Q: How does a nanobody grip a site where small, greasy side chains on helices are bordered by polar loops and arginines? It has to cover the nonpolar patch without stranding polar groups. The target is an HD domain-containing protein from Actinomycetes.

Target: MESIDVIADRIAARAHEGQVDKSGVDYIAHLRRVAQRVQPNTVDARAAALLHDVLEDTSVTPDELTLAGMPPHVVRAVELLTRRRGLSNSDYYAQIRGNALALAVKLADIADNSDPSRLSSLDLPTQQRLREKYSTARQQLSGR

Starting nanobody: EVQLVESGGGLVQAGGSLRLSCVASGITYGLNFAAWYRQPPGNERDWVATIIQDFTAYADSVKGRFTVSRDNAKNTLYLQMNSLEPEDTATYYCWDGYTQIWGQGTLVTVSS

Here is the predicted structure of the unmutated complex.
């Protein structure tokens, strides 16, 4: 029986095929870095990290994740990490804050997006804007 | 086998403070992915606070008043509760995210 993070990687690689990040690198590379970074680095957390954009950016559905063997708490975390029409930004962060697995994944996602080595390829005004954006996101995730 | 045992609950007057403890046994990985929940009488279990490594997060209803912390040398998770209100009355539960196991709960009653 394959581990669910291996299954999640296969799903993400297929679903995001042809998608690229801001630097033109295949999007799956971002997802794999988030999975490597997430703390605690459990099988469930790596699976959720690999899948965290799949409902937002692809045609994959929650039922398909379940049928592929993702346990309910992984599917739920991915759902909470997915923005939806009519969901305010504050409600989006609040629903993530209240789910430990989703929170762990979102922190790793922010850490990858704000990695200095990745930001350094962008112009300085863009770097400043993104640093402020991710600082604000971390504050909203803390609720302090 | 993993067990979580909460303590420190009791009766306290509004405005008072309590510190809850949750002692974990049967774990070797520490309380690095853990949370507190509470269940008010007749209501569903609500999330209170989470700790992930050095990051802490709080429900809006408790921010500024409650602090989650841990001492991994003692395998213990803490919830410091200040400025308690009658609405904080609940059974408080510890949760370990690695095993997804719950403690038995400790009752906190805040009187006006």
């Amino acid at each position: 029986m394959e581990s669910i993070d291996v299954i999640a990687d296969r799903i993400a690689a297929r679903a995001h095929e042809g998608q690229v990040d801001k630097s033109g690198v295949d999007y799956i590379a971002h997802l794999r870095r988030v999975a490597q970074r997430v703390q605690p680095n459990t099988v469930d957390a790596r699976a959720a990290a690999l899948l965290h954009d799949v409902l937002e950016d692809t045609s994959v559905t929650p039922d398909e994740l379940t049928l592929a063997g993702m346990p309910p708490h992984v599917v739920r975390a991915v759902e909470l990490l997915t923005r939806r029409r009519g969901l305010s930004n504050s409600d989006y962060y609040a629903q993530i804050r209240g789910n430990a697995l989703a929170l762990a994944v979102k922190l790793a996602d922010i850490a990858d997006n704000s990695d200095p080595s990745r930001l350094s390829s962008l112009d300085l005004p863009t770097q400043q804007r993104l640093r402020e954006k991710y600082s604000t996101a971390r504050q909203q995730l803390s609720g302090r | 086998e993993v067990q979580l045992v909460e303590s420190g609950g009791g009766l306290v007057q509004a405005g008072g403070s309590l510190r809850l403890s949750c002692v974990a046994s049967g774990i070797t990985y520490g309380l690095n992915f853990a949370a507190w929940y509470r269940q008010p009488p007749g209501n569903e279990r609500d999330w209170v606070a989470t700790i992930i490594q050095d990051f802490t997060a709080y429900a809006d209803s408790v921010k500024g008043r409650f602090t989650v912390s841990r001492d991994n040398a003692k395998n213990t998770l803490y919830l410091q509760m200040n400025s308690l209100e009658p609405e904080d009355t609940a059974t408080y539960y510890c949760w370990d995210g690695y095993t997804q196991i719950w403690g038995q709960g400790t009752l906190v009653t805040v009187s006006s």

A: Through both shape and chemistry. Every structure and outcome here is computed, not measured. Numbering is sequential along each chain, not by an antibody scheme, and changes are always to the nanobody.

Q: Does Tyr98→Phe raise, lower or preserve binding?

A: It lowers predicted binding sharply. Tyr98, in CDR3, rests on the target's Pro40 and Thr42; with Phe, no reliable complex emerges. Only a hydroxyl is removed, so this loop may prefer a ring with a polar group. The starting design stays.

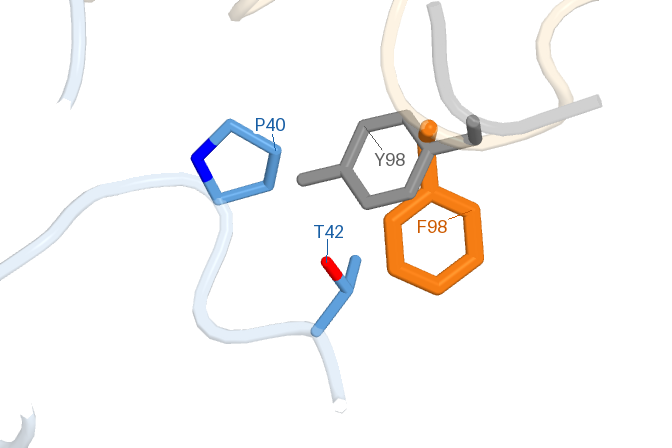
Tyr98→Phe beside target Pro40 and Thr42, with the old side chain gray, the new one orange and target residues blue. Only one of the repeated predictions is pictured each time, with dashes for its possible hydrogen bonds; the text follows the consensus of the predictions, so the two can differ.

Q: Is Thr50→Ser a tighter or a looser binder?

A: Tighter, by prediction, and it becomes the running best. Thr50, in CDR2, touches the target's Leu103, while Ser makes no lasting contact. Dropping the methyl may let neighboring residues settle against the helix.

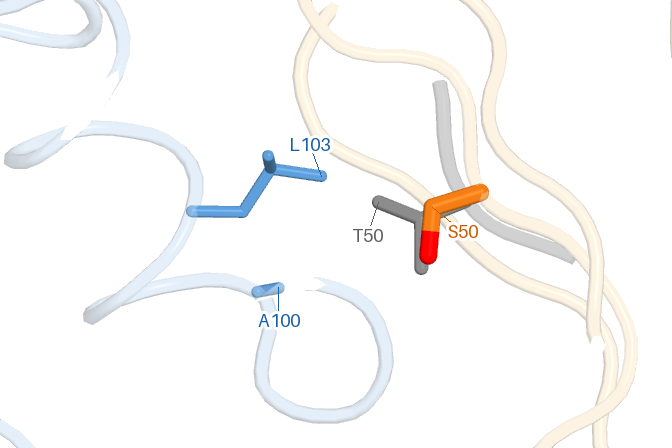
Thr50→Ser near target Ala100 and Leu103.

Q: Good or bad for binding: Ala57→Phe?

A: Very bad, in the prediction, so it is dropped. Ala57, in CDR2, sits against the target's Arg97 and Ser142. The Phe variant cannot be placed with confidence, probably because a ring does not fit where a methyl did.

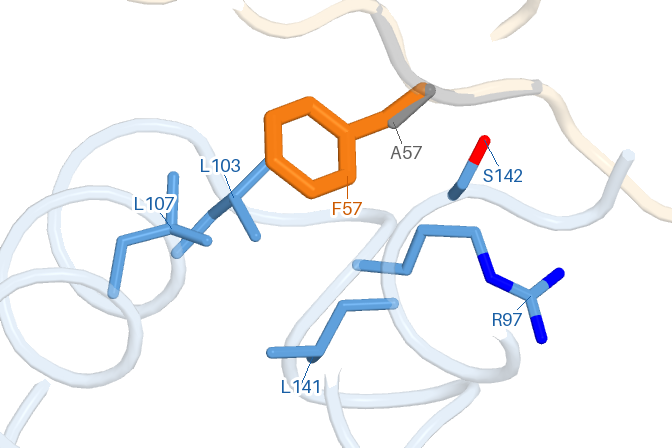
Ala57→Phe laid onto the earlier design's pose, near target Arg97, Leu103 and Ser142.

Q: Is Ile52→His + Thr56→Ile + Tyr98→His likely to make the binder stickier?

A: Yes, likely stickier, and all three carry forward. In CDR2, Ile52 lies on the target's Ala100, Leu103 and Ala104; His keeps Ala104, reaches Leu107 and hydrogen-bonds to the backbone of Gln39. Residue 56 only grazes target Ser142, and His98 keeps Pro40 but leaves Thr42. The binder's Asp54 also gains a salt bridge to Arg138, while its Tyr58 loses a hydrogen bond to Arg97. No single change can take the credit.

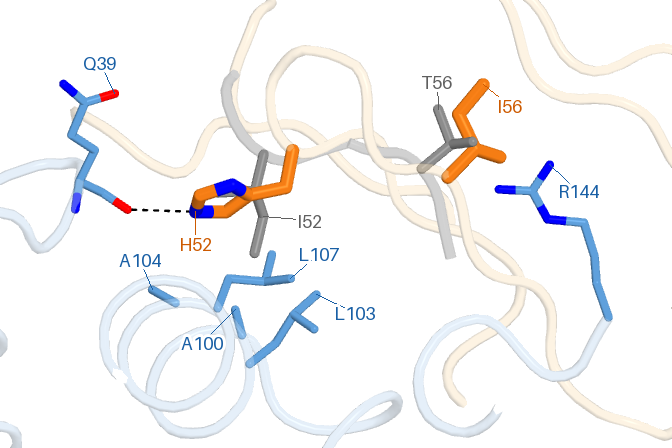
Ile52→His and Thr56→Ile, with target Gln39, Ala100, Leu103, Ala104 and Leu107.

Q: His52→Ile: gain, loss or wash?

A: A predicted wash, so His stays. Ile gives up the hydrogen bond to target Gln39 and returns to Ala100 and Leu103. The Asp54 salt bridge goes, but the binder's Phe33, in CDR1, picks up target Ala100 and Leu101. Nonpolar packing seems to offset the polar losses.

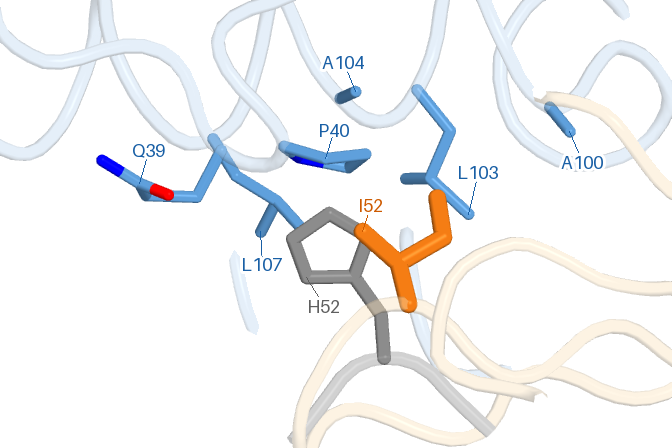
His52→Ile among target Gln39, Ala100, Leu103 and Ala104.

Q: What does Ile56→Met + Tyr58→Lys + Gly97→Ile do to binding?

A: It lowers it greatly, as modelled, and none is kept. Met56 still only brushes the target's Ser142. Lys58 makes a backbone hydrogen bond to Ser142, and Ile97, in CDR3, presses on Pro40 and Ala100, which Gly hardly reached. The Asp54 salt bridge is lost. Lysine near the target's arginines, or a stiffer CDR3, could be costly, but the effects cannot be separated.

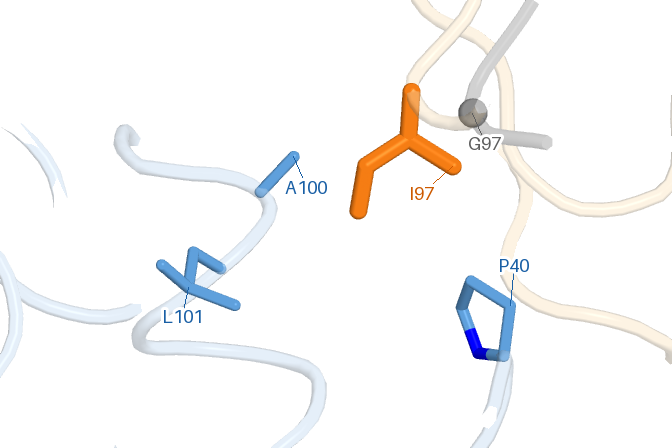
Gly97→Ile with target Pro40, Ala100 and Leu101.

Q: Tighter or looser with Ile56→Thr?

A: Neither; predicted affinity roughly matches the running best, which keeps Ile. Both side chains skim the target's Ser142. Since reverting either 52 or 56 alone costs little, His98 may explain the earlier gain, though it is never tested alone.

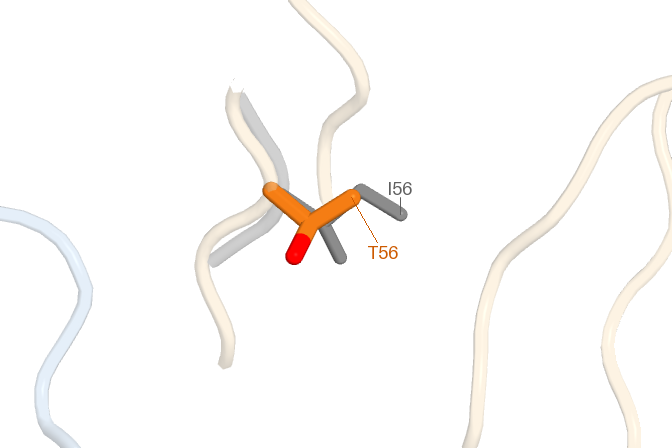
Ile56→Thr, with no target residue close enough to be drawn.

Q: Is His52→Val good or bad?

A: Good, by prediction, giving a new running best. Val trades the target's Gln39 and Leu107 for Ala100 and Leu103, keeping Ala104. The binder's Phe33 reaches Ala100 and Leu101, and its Asn32 meets Pro40, although the Asp54 salt bridge disappears. Ile touches the same three residues without a gain, so the shorter Val may simply seat better.

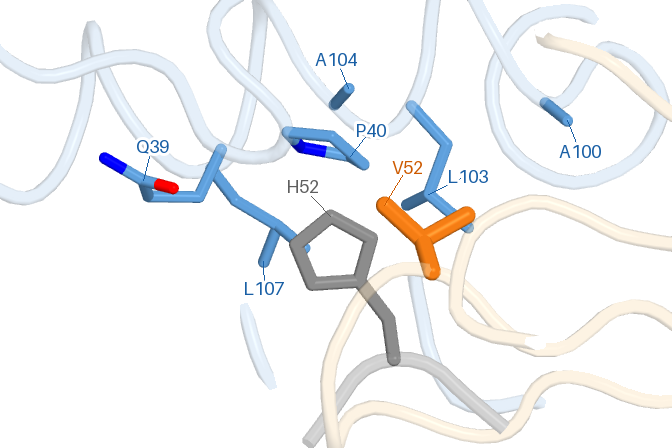
His52→Val among target Gln39, Ala100, Leu103 and Ala104.

Q: Would Gln53→Arg make it stickier?

A: No, likely far less sticky, so Gln stays. This CDR2 residue leans on the target's Gln39. Arg adds a hydrogen bond there and extends to Pro40, but the binder's Asn32 loses Pro40. The longer side chain may crowd this loop.

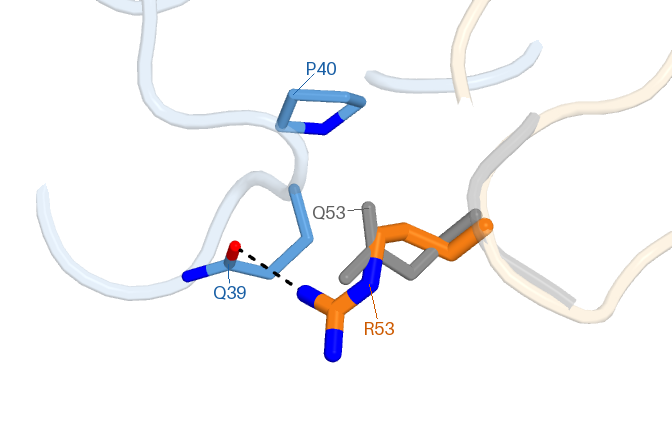
Gln53→Arg beside target Gln39 and Pro40.

Q: Gain, loss or wash for Phe55→Leu?

A: A large predicted loss, and it is discarded. Phe55, in CDR2, spans the target's Leu103, Leu107, Leu141 and Ser142. Leu misses Leu141, and the binder's Tyr58 loses its backbone hydrogen bonds to Arg97 and Ser142. The broad ring apparently bridges the helices and steadies the neighboring strand.

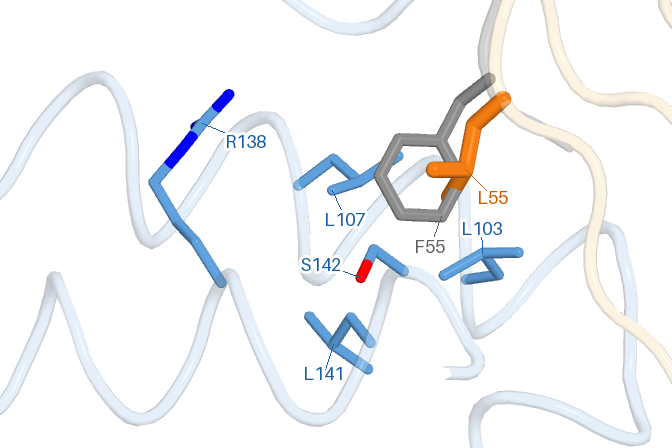
Phe55→Leu with target Leu103, Leu107, Leu141 and Ser142.

Q: Does Ser50→Thr + Gln53→Arg + Ile56→Val raise, lower or preserve binding?

A: It lowers computed binding steeply, so the running best stands. Thr50 presses on the target's Ala100 and Leu103, while the binder's Val52 slips off Ala100. Arg53 stays on Gln39, and Val56 remains marginal. Thr50 and Arg53 each fare worse in single comparisons, so both plausibly contribute.

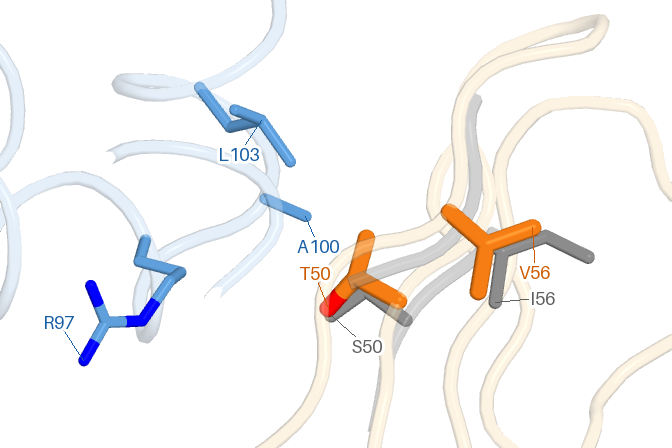
Ser50→Thr and Ile56→Val, with target Arg97, Ala100 and Leu103.

Q: And Gln53→Tyr, tighter or looser?

A: Much looser, by prediction, and not kept. Like Arg, Tyr reaches past the target's Gln39 to Pro40, and the binder's Asn32 loses that contact; Val52 also leaves Ala100. Tyr is uncharged, which points to bulk as the shared problem.

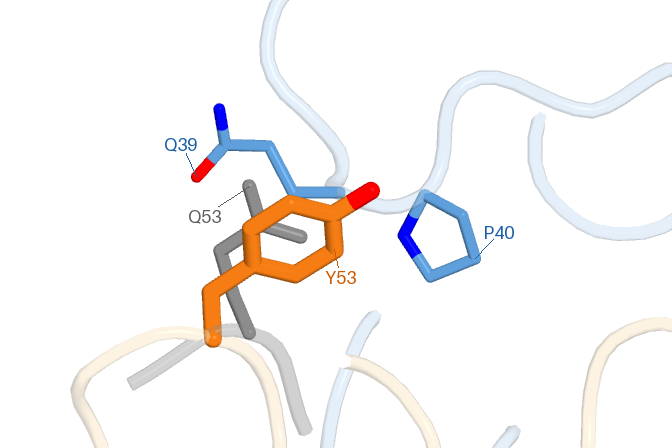
Gln53→Tyr beside target Gln39 and Pro40.

Q: Good or bad: Phe33→Ala + Ser50→Thr + Phe55→Asn?

A: Predicted to be very bad, and all are dropped. Phe33 covers the target's Pro40, Ala100 and Leu101, and Phe55 its leucine patch. With both rings gone and a methyl back at 50, no dependable pose is found. Lost nonpolar cover is a likely cause, though this step does not isolate Phe33.

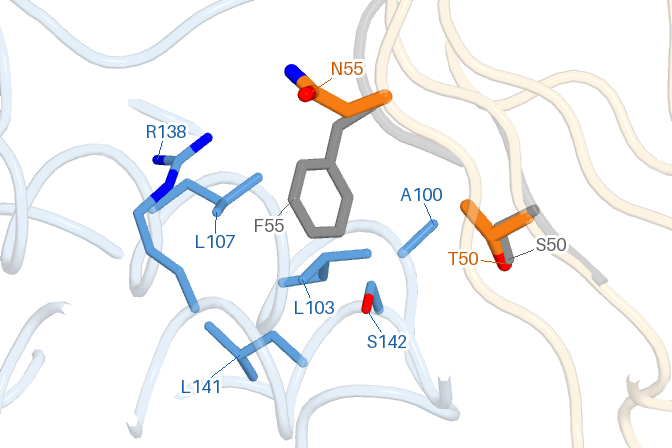
Phe55→Asn and Ser50→Thr laid onto the earlier design's pose, near target Ala100, Leu103, Leu107 and Leu141.

Q: Is Ser50→Tyr likely to be stickier?

A: No, likely much less sticky, so Ser remains. Ser hardly meets the target's Ala100, whereas Tyr lies across Gly98, Asn99 and Ala100. The binder's Asn32, Phe33 and Val52 each lose a contact, suggesting that the ring wedges them away.

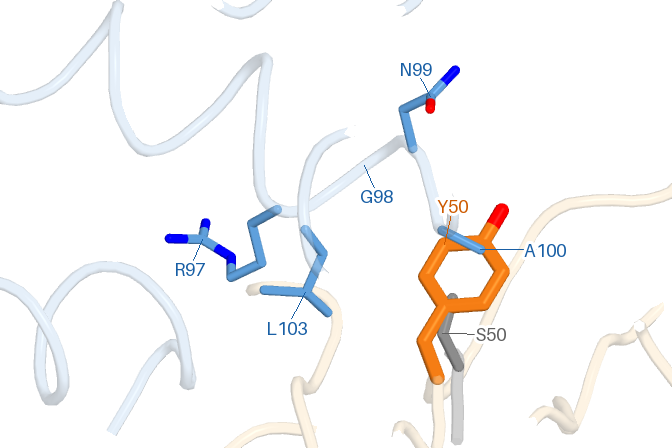
Ser50→Tyr with target Gly98, Asn99 and Ala100.

Q: Gln100→Leu: gain, loss or wash?

A: A wash in the prediction, so Gln stays. Either side chain at this CDR3 position rests on the target's His73, which seems indifferent to the polarity of its partner.

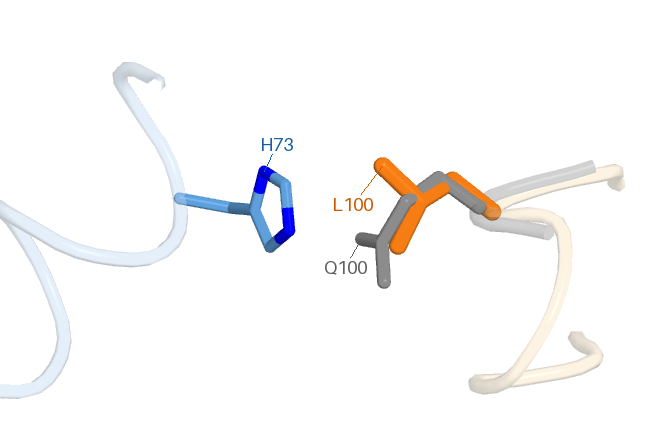
Gln100→Leu beside target His73.

Q: Which design is best overall?

A: The one carrying Thr50→Ser + Ile52→Val + Thr56→Ile + Tyr98→His. It is predicted to bind far better than the start, with a confidently modelled interface.

Final nanobody: EVQLVESGGGLVQAGGSLRLSCVASGITYGLNFAAWYRQPPGNERDWVASIVQDFIAYADSVKGRFTVSRDNAKNTLYLQMNSLEPEDTATYYCWDGHTQIWGQGTLVTVSS

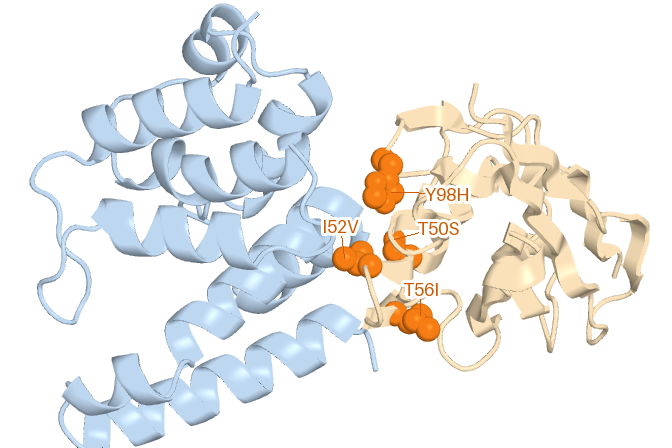
The final complex, with the target pale blue, the binder pale orange and side chains that differ from the start as orange spheres.

Q: What does this target want from a binder?

A: The predictions favor close nonpolar packing on its helices: Phe55 across target Leu103, Leu107 and Leu141, a compact Val52 on Ala100, Leu103 and Ala104, and Phe33 and Trp95 over Ala100. At the rim, the modelled binder pairs Asp60 with target Arg97 and uses the Tyr58 backbone to hold Arg97 and Ser142.

They also favor small side chains at binder positions 50 and 57, Gln at 53, and a polar ring at 98 beside target Pro40. Positions 56 and 100 tolerate the swaps tried singly. Avoid bulk at 50, 53 or 57, a smaller residue at 55, and Phe at 98. Here, an added contact often comes with weaker predicted binding when neighboring residues lose theirs.